Client: The target is a glutaredoxin domain-containing protein from Bacillota, and the binder is a nanobody, numbered sequentially along its chain.

Target sequence: MKLIMYGTEICPDCVKAKEALMNSKDIELDYRNITDNTATLKEFLSYRDHDELFTQVKEDGRIGIPFFILEDGTKTLEISDFILLDTIEDDNTKNSCSIDGKGHC

Starting nanobody: QVQLQESGGGLVQAGGSLRLSCAASGTDISINYAGWYRQAPGKEREFVATILRRGRTNYADSVKGRFTISRDNAKNTVYLQMNSLKPEDTAVYYCAVWDAYDGLRRYWGQGTQVTVSS

Predicted starting complex, target first:
């Protein structure tokens, strides 16, 4: 199954998500690093600026990464929508982080 | 051992309805990402519908408004309700499950034939 993930290496939640997905045999991960180049950043922002999924993200001043597009085109910010992780931290900020890598993106 | 058994296929007139079932064993369908795919003769297998672990659904454009995916946690079963069937819906329909406890390993059923006559 092909899975697209937008994220960055300075986002702890993105690092955790990428590692979990790389351990799956049946996931072909298309990882798109939004800090690699402006083209990738613009792709992500086109979703963030227009998709209803990001309404709360924008109100909260978060980036909205990691961001996932499933094989069927479904968009989600929640890795738990398609995989089971071990206990997610009790901190409810794990679906976002700051650009400096010190919090939820 | 995960096993998926599709049923409910058959011959139906255009405009008719069918309900496909996918009974699962060896996995808990209530917490898995699951879906339906189809393959018509001479074509590649194509996406039809999915249901996420938390219940969000998605559909191929060609079936939106006509098909509904659902699941019954008590019966460990995924359904595809197919309404307003068209001859182009004729295909073998496959259930797919990505097992959350087995590293998202994808399992396929054996398929069930759906034939829509004009």
């Amino acid at each position: 199954m092909k899975l697209i993930m937008y994220g960055t290496e300075i986002c702890p939640d993105c690092v955790k998500a990428k590692e979990a997905l790389m351990n799956s045999k049946d996931i072909e991960l298309d990882y798109r690093n939004i800090t690699d180049n402006t083209a990738t950043l613009k792709e992500f922002l086109s979703y963030r600026d227009h998709d209803e999924l990001f309404t709360q993200v924008k109100e909260d001043g978060r980036i909205g990464i990691p961001f996932f597009i499933l094989e069927d085109g479904t968009k989600t910010l929640e890795i738990s929508d398609f995989i089971l992780l071990d206990t997610i931290e009790d901190d409810n900020t794990k679906n976002s982080c700051s650009i400096d890598g010190k919090g939820h993106c | 051992q995960v096993q998926l058994q599709e049923s409910g296929g058959g011959l139906v007139q255009a405009g008719g309805s069918l309900r496909l079932s996918c009974a699962a064993s060896g996995t808990d369908i209530s917490i898995n990402y699951a879906g339906w795919y189809r393959q018509a003769p001479g074509k590649e297998r194509e996406f039809v519908a999915t249901i996420l672990r938390r219940g969000r659904t998605n559909y191929a454009d060609s079936v939106k408004g006509r098909f509904t995916i659902s699941r019954d946690n008590a019966k460990n079963t995924v359904y595809l309700q197919m309404n307003s069937l068209k001859p182009e819906d004729t295909a073998v329909y496959y259930c797919a499950v990505w097992d959350a406890y087995d590293g998202l390993r994808r399992y396929w059923g054996q398929g069930t034939q759906v034939t829509v006559s004009s």

What is the site like?

Consultant: It spans strand residues M1, I27, L70, G73 and T74, helical S80, D81 and F82, and loop residues S24, D26, D72, I83 and L84. All structures and outcomes here are computed predictions, not experimental findings.

Client: Tell me whether W98→G, Y101→N and L104→S, in the binder's CDR3, affect binding.

Consultant: The starting design has no reliable pose, so the old residues' partners are unknown. Predicted binding weakens, and the variant has no reliable pose either. Removing so much hydrophobic surface may be the cost.

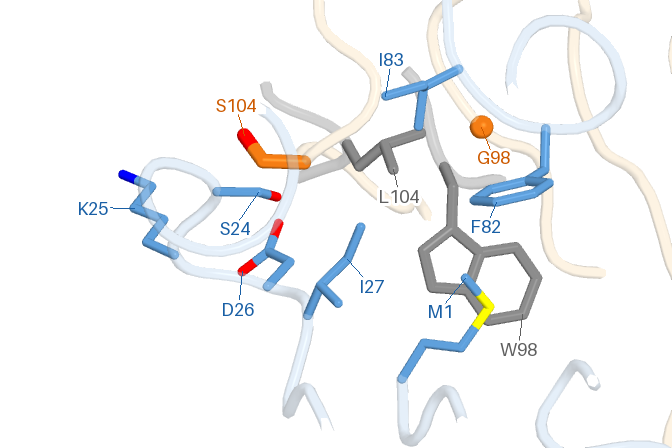
L104→S and W98→G near target M1, I27, F82 and I83, with old side chains gray, new ones orange and target residues blue. Throughout, dashed lines are the polar contacts of just the one model drawn; the discussion ignores those that don't recur across predictions.

Client: How does T50→V and R53→S in CDR2, with R105→L in CDR3, compare with the start?

Consultant: It falls short in predicted affinity. Placement stays uncertain, though losing two positive charges could matter against an acidic site.

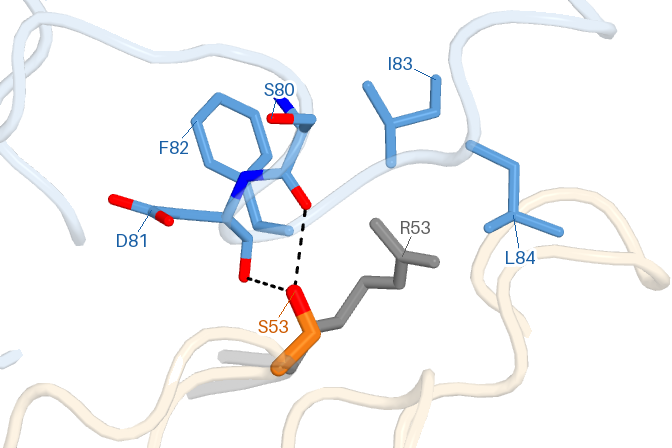
R53→S near target S80, D81 and F82.

Client: Consider T50→K with R53→F. Does that raise, lower or preserve binding?

Consultant: It lowers predicted binding. The overall charge is unchanged, and without a trustworthy pose the cause is unclear.

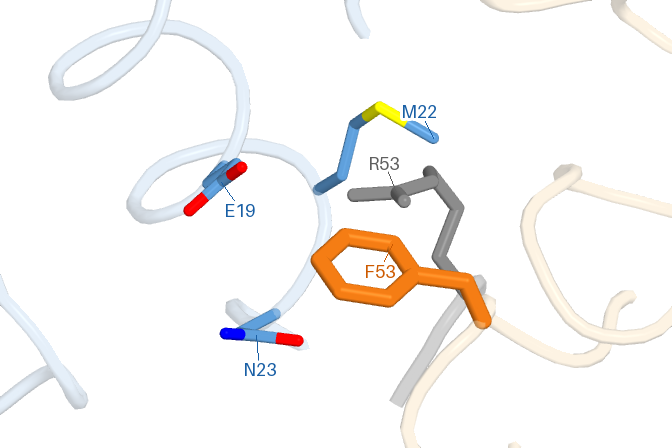
R53→F near target E19, M22 and N23, with the old binder laid onto the new pose.

Client: Is R54→H in CDR2, with A100→M and L104→A in CDR3, an upgrade?

Consultant: No, a predicted downgrade. The binder still finds no settled position, so contacts cannot explain it.

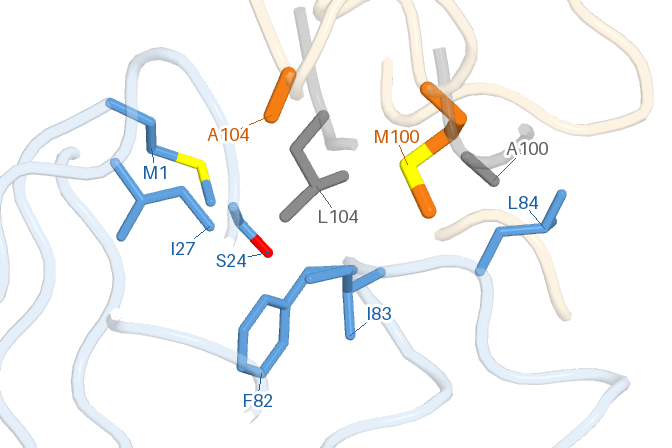
L104→A and A100→M near target M1, F82, I83 and L84.

Client: Do R53→H, R54→L and L104→I affect binding?

Consultant: They seem to: modelled binding weakens, again without a dependable pose. Removing both arginines may reduce attraction to the target's acids.

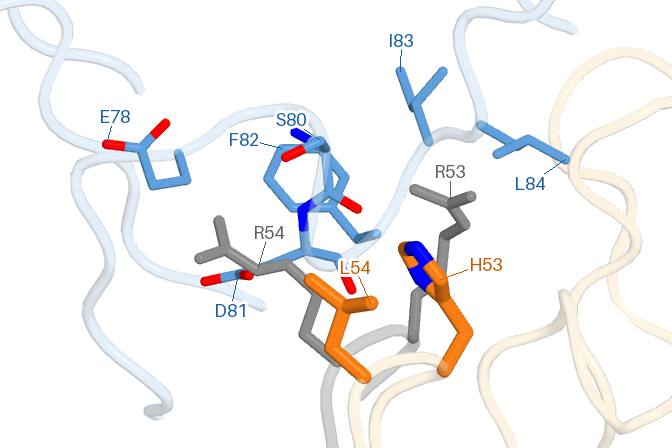
R53→H and R54→L near target E78, S80 and D81.

Client: How does R106→K alone, in CDR3, compare?

Consultant: It closely matches the start in predicted affinity. The lysine forms a salt bridge with target E71, but exchanging one positive side chain for another brings no clear gain. The start remains the best design so far.

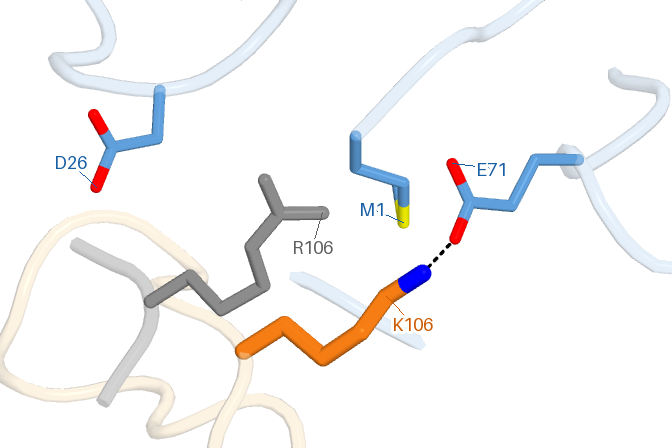
R106→K near target M1, D26 and E71.

Client: Consider Y101→R with R106→T. What happens to binding?

Consultant: It is predicted to rise, and a pose emerges. Binder R101 rests against target L84, presumably using its hydrocarbon stem, while T106 makes a backbone hydrogen bond to target D26. Neither edit can take sole credit. Both carry forward into the best design so far.

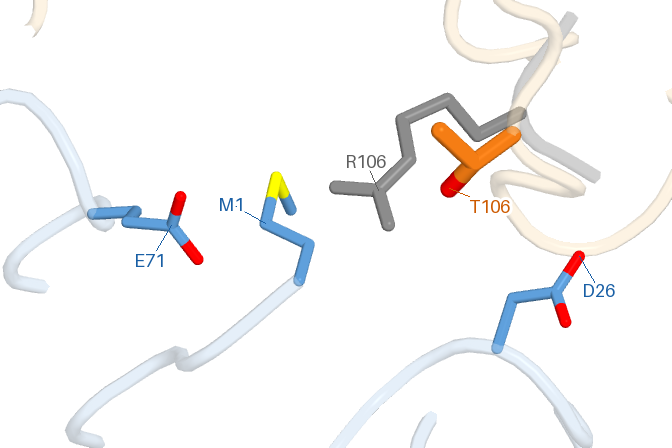
R106→T near target M1, D26 and E71.

Client: Is R54→T, with W98→F and D102→E in CDR3, an upgrade?

Consultant: Binder R54 forms a salt bridge with target D81, W98 lies against target M1, and D102 has no lasting partner. The variant is a predicted downgrade. Its pose becomes uncertain, and the edits' effects cannot be separated.

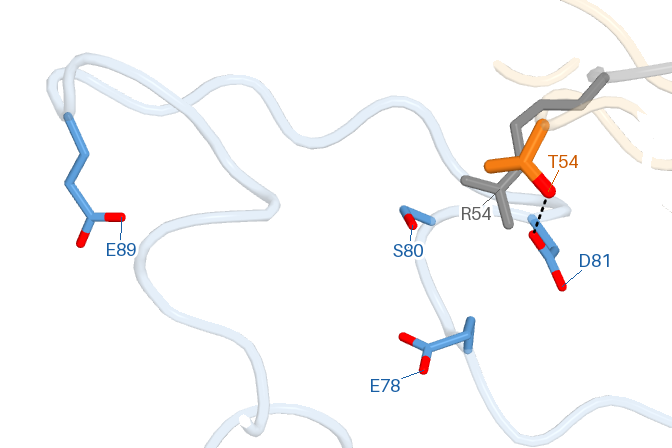
R54→T near target E78, S80 and D81.

Client: Tell me whether R56→I, in CDR2, affects binding.

Consultant: The arginine hydrogen-bonds to the backbone of target K75. With the edit, predicted binding weakens. Isoleucine makes no stable contact, and although binder L52 gains contact with target T74, that apparently fails to repay the lost bond in this setting.

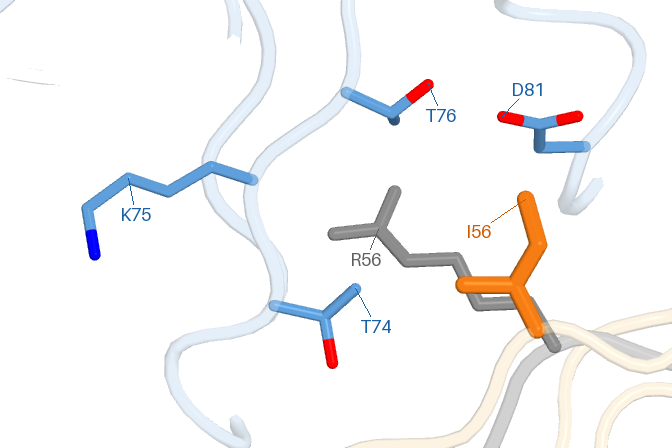
R56→I near target T74, K75 and D81.

Client: How does I31→N and Y33→H in CDR1, with L104→I, compare?

Consultant: Binder I31 grazes target L84. Y33 packs against target M1, L70 and F82 and hydrogen-bonds to D72, while L104 nestles among target M1, I27, F82 and I83. The variant falls far short in predicted affinity and has no reliable pose. Disturbing the hydrophobic centre from two sides is a plausible cause.

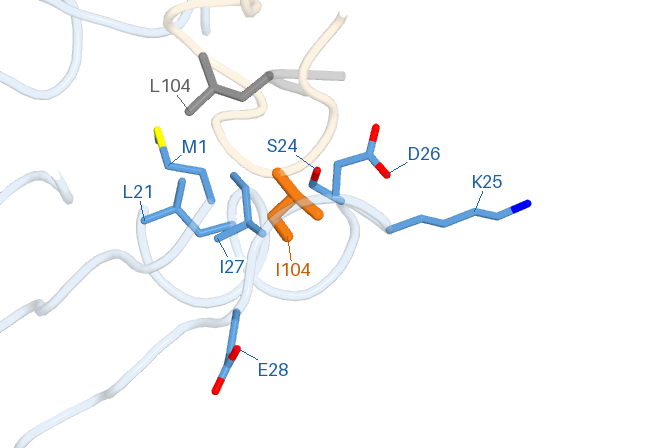
L104→I near target M1, S24 and I27, with the variant laid onto the earlier design's pose.

Client: Consider R54→H alone. Does it change binding?

Consultant: It gives up the salt bridge to target D81, yet predicted binding is preserved. Histidine lies against D81 and hydrogen-bonds to the backbone of target S80, suggesting that another polar contact can replace the charge pair. The edit is not kept.

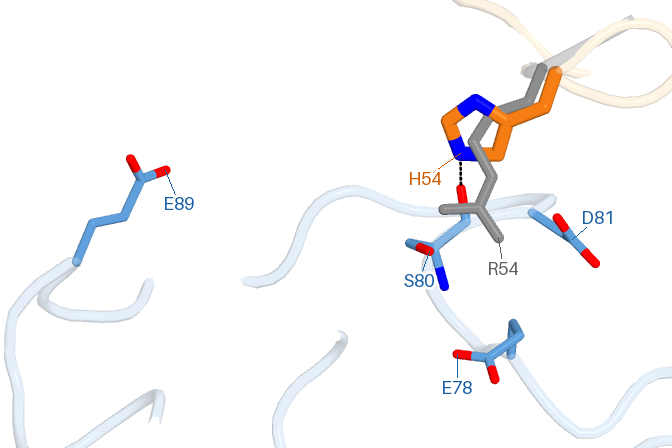
R54→H near target S80 and D81.

Client: Is Y33→F, R54→W and W98→D an upgrade?

Consultant: Binder Y33 covers target M1, L70 and F82 and bonds to D72, R54 pairs with target D81, and W98 touches M1. This is a large predicted downgrade, with no dependable pose. It removes a hydroxyl and a salt bridge and puts a charge where a ring met methionine; any could contribute.

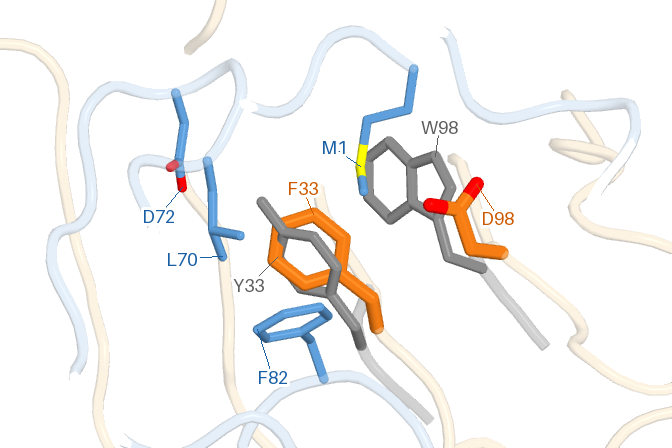
Y33→F and W98→D near target M1, L70, D72 and F82, with the variant laid onto the earlier design's pose.

Client: Does G103→S, in CDR3, affect binding?

Consultant: The glycine's backbone hydrogen-bonds to target S24. Modelled binding weakens with serine, and the pose becomes unreliable. The loop may need glycine's backbone freedom, or lack room for a side chain.

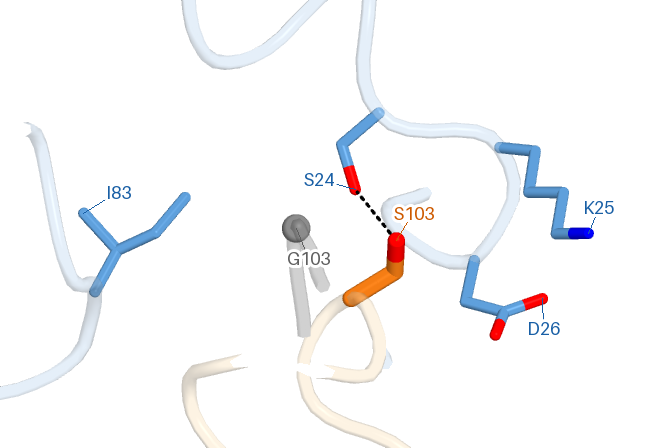
G103→S near target S24, D26 and I83.

Client: How does the combination of R54→T, R56→I and W98→F compare?

Consultant: The old residues meet target D81, the K75 backbone and M1, respectively. The variant outperforms the best design so far in predicted affinity, and all three edits carry forward. T54 packs against D81 and hydrogen-bonds to it, I56 brushes D81, and F98 keeps the M1 contact. Binder L52, R53 and R105 gain packing against target L70, S80 and D26, respectively, while the Y33 bond to D72 and the T106 bond to D26 disappear. Each edit appeared earlier in a losing variant, so the benefit probably depends on context, perhaps a joint resettling of the loops.

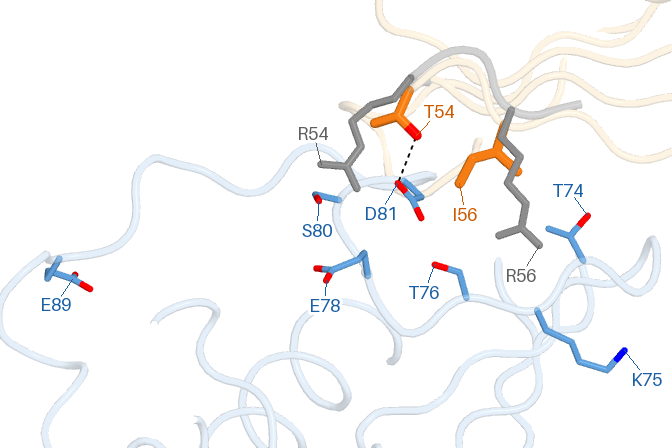
R54→T and R56→I near target K75, S80 and D81.

Client: Consider A34→L, in CDR1. Which way does binding go?

Consultant: The alanine has no steady contact with the target. The edit raises predicted binding and joins the best design so far. Leucine makes no steady contact either, but neighbouring Y33 regains its hydrogen bond to target D72. The larger side chain may improve packing within the nanobody and brace the tyrosine.

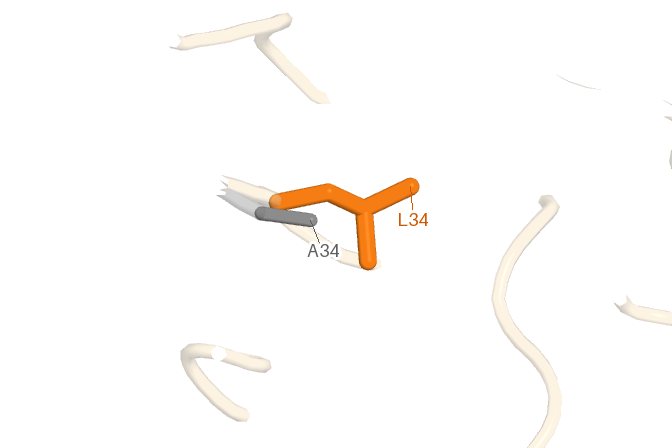
A34→L, with no target residue close enough to be drawn.

Client: Is R53→E, F98→Y and R105→L an upgrade?

Consultant: Binder R53 lies along target S80, D81, F82 and L84, hydrogen-bonding to the S80 backbone and, main chain to main chain, to D81. F98 touches target M1, and R105 touches D26. The prediction is a severe downgrade, with no settled pose. Glutamate beside D81 could be repelled, though the other edits may share the blame.

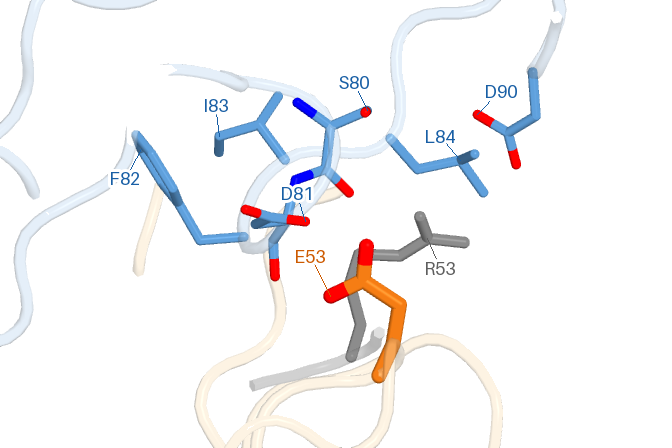
R53→E near target S80, D81, F82 and L84, with the variant laid onto the earlier design's pose.

Client: Tell me whether T54→V affects binding.

Consultant: The threonine packs against target D81 and hydrogen-bonds to it. Predicted binding weakens sharply. Valine has nearly the same shape and keeps the packing, but loses the bond, so the hydroxyl very likely matters. That fits arginine and histidine also making polar contacts here.

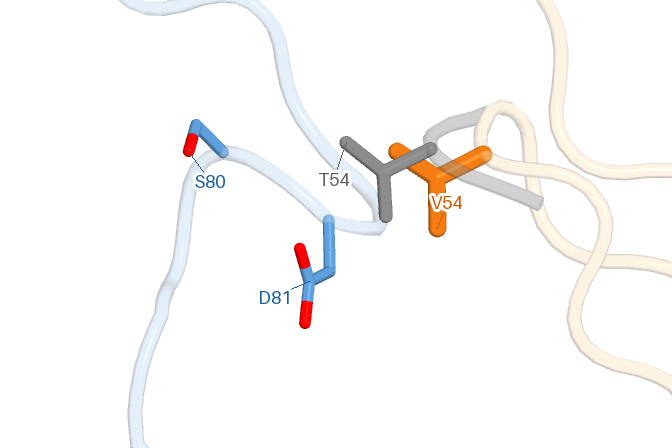
T54→V near target S80 and D81.

Client: How does Y33→I, with L52→Y in CDR2, compare?

Consultant: Binder Y33 contacts target M1, L70, F82 and D72, while L52 sits against target L70, T74 and D81. The variant falls short in predicted affinity. I33 retains only F82; Y52 packs against L70, D72 and T74 and takes over the hydrogen bond to D72. Binder Y37, N58 and A100 gain contacts with target E71, D72 and L84, respectively, but R53 loses its hold on D81 and F82. The gains apparently cannot offset the losses at 33 and 53.

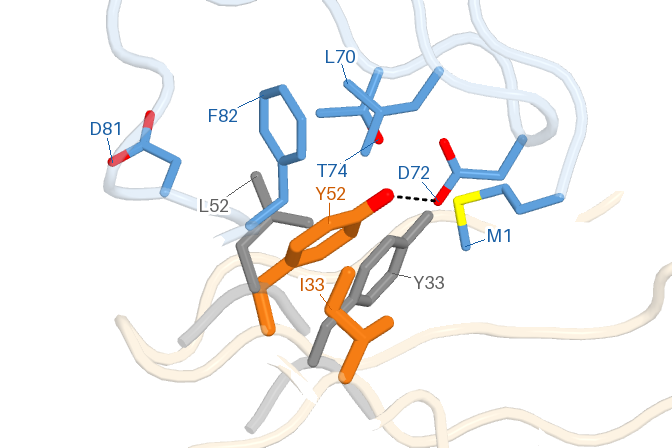
L52→Y and Y33→I near target M1, L70, D72 and F82.

Client: Which design is best overall?

Consultant: The one carrying A34→L, R54→T, R56→I, W98→F, Y101→R and R106→T. Its predicted binding is far better than the start's, with moderate confidence in the interface.

Final sequence: QVQLQESGGGLVQAGGSLRLSCAASGTDISINYLGWYRQAPGKEREFVATILRTGITNYADSVKGRFTISRDNAKNTVYLQMNSLKPEDTAVYYCAVFDARDGLRTYWGQGTQVTVSS

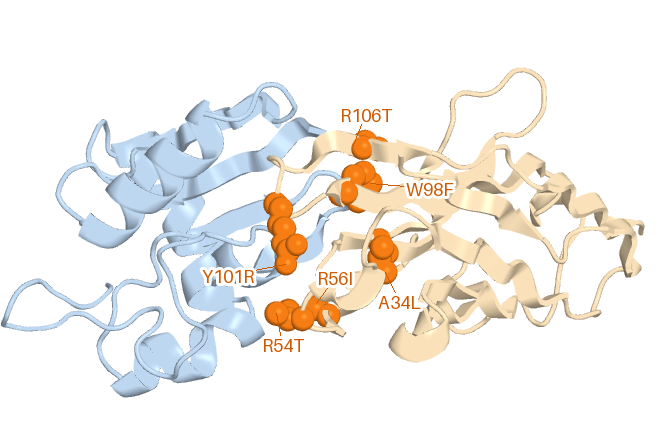
The whole final complex, with the target pale blue, the binder pale orange and side chains that differ from the start as orange spheres.

Client: What does this target want from a binder?

Consultant: The predictions favor hydrophobic cover over target M1, I27, L70, F82 and I83, supplied by binder Y33, L52, F98, A100 and L104. Binder I31 and R101 pack against target L84.

Around that centre, they favor hydrogen-bond donors facing the target's acids: binder Y33 and T50 for D72, and T54 for D81. Binder R53 grips target S80 and D81, while N58 bonds to target T74 and the D72 backbone. Glycine at binder 103 suits the approach to target S24, and leucine at 34 seems to help indirectly.

They disfavor exchanging the hydroxyl at 54 for a methyl, or adding a side chain at 103. Every variant altering Y33, R53 or L104 also fares worse, though always with other edits present. Edits need judging in context, since R56→I lowers predicted binding alone yet belongs to the best design.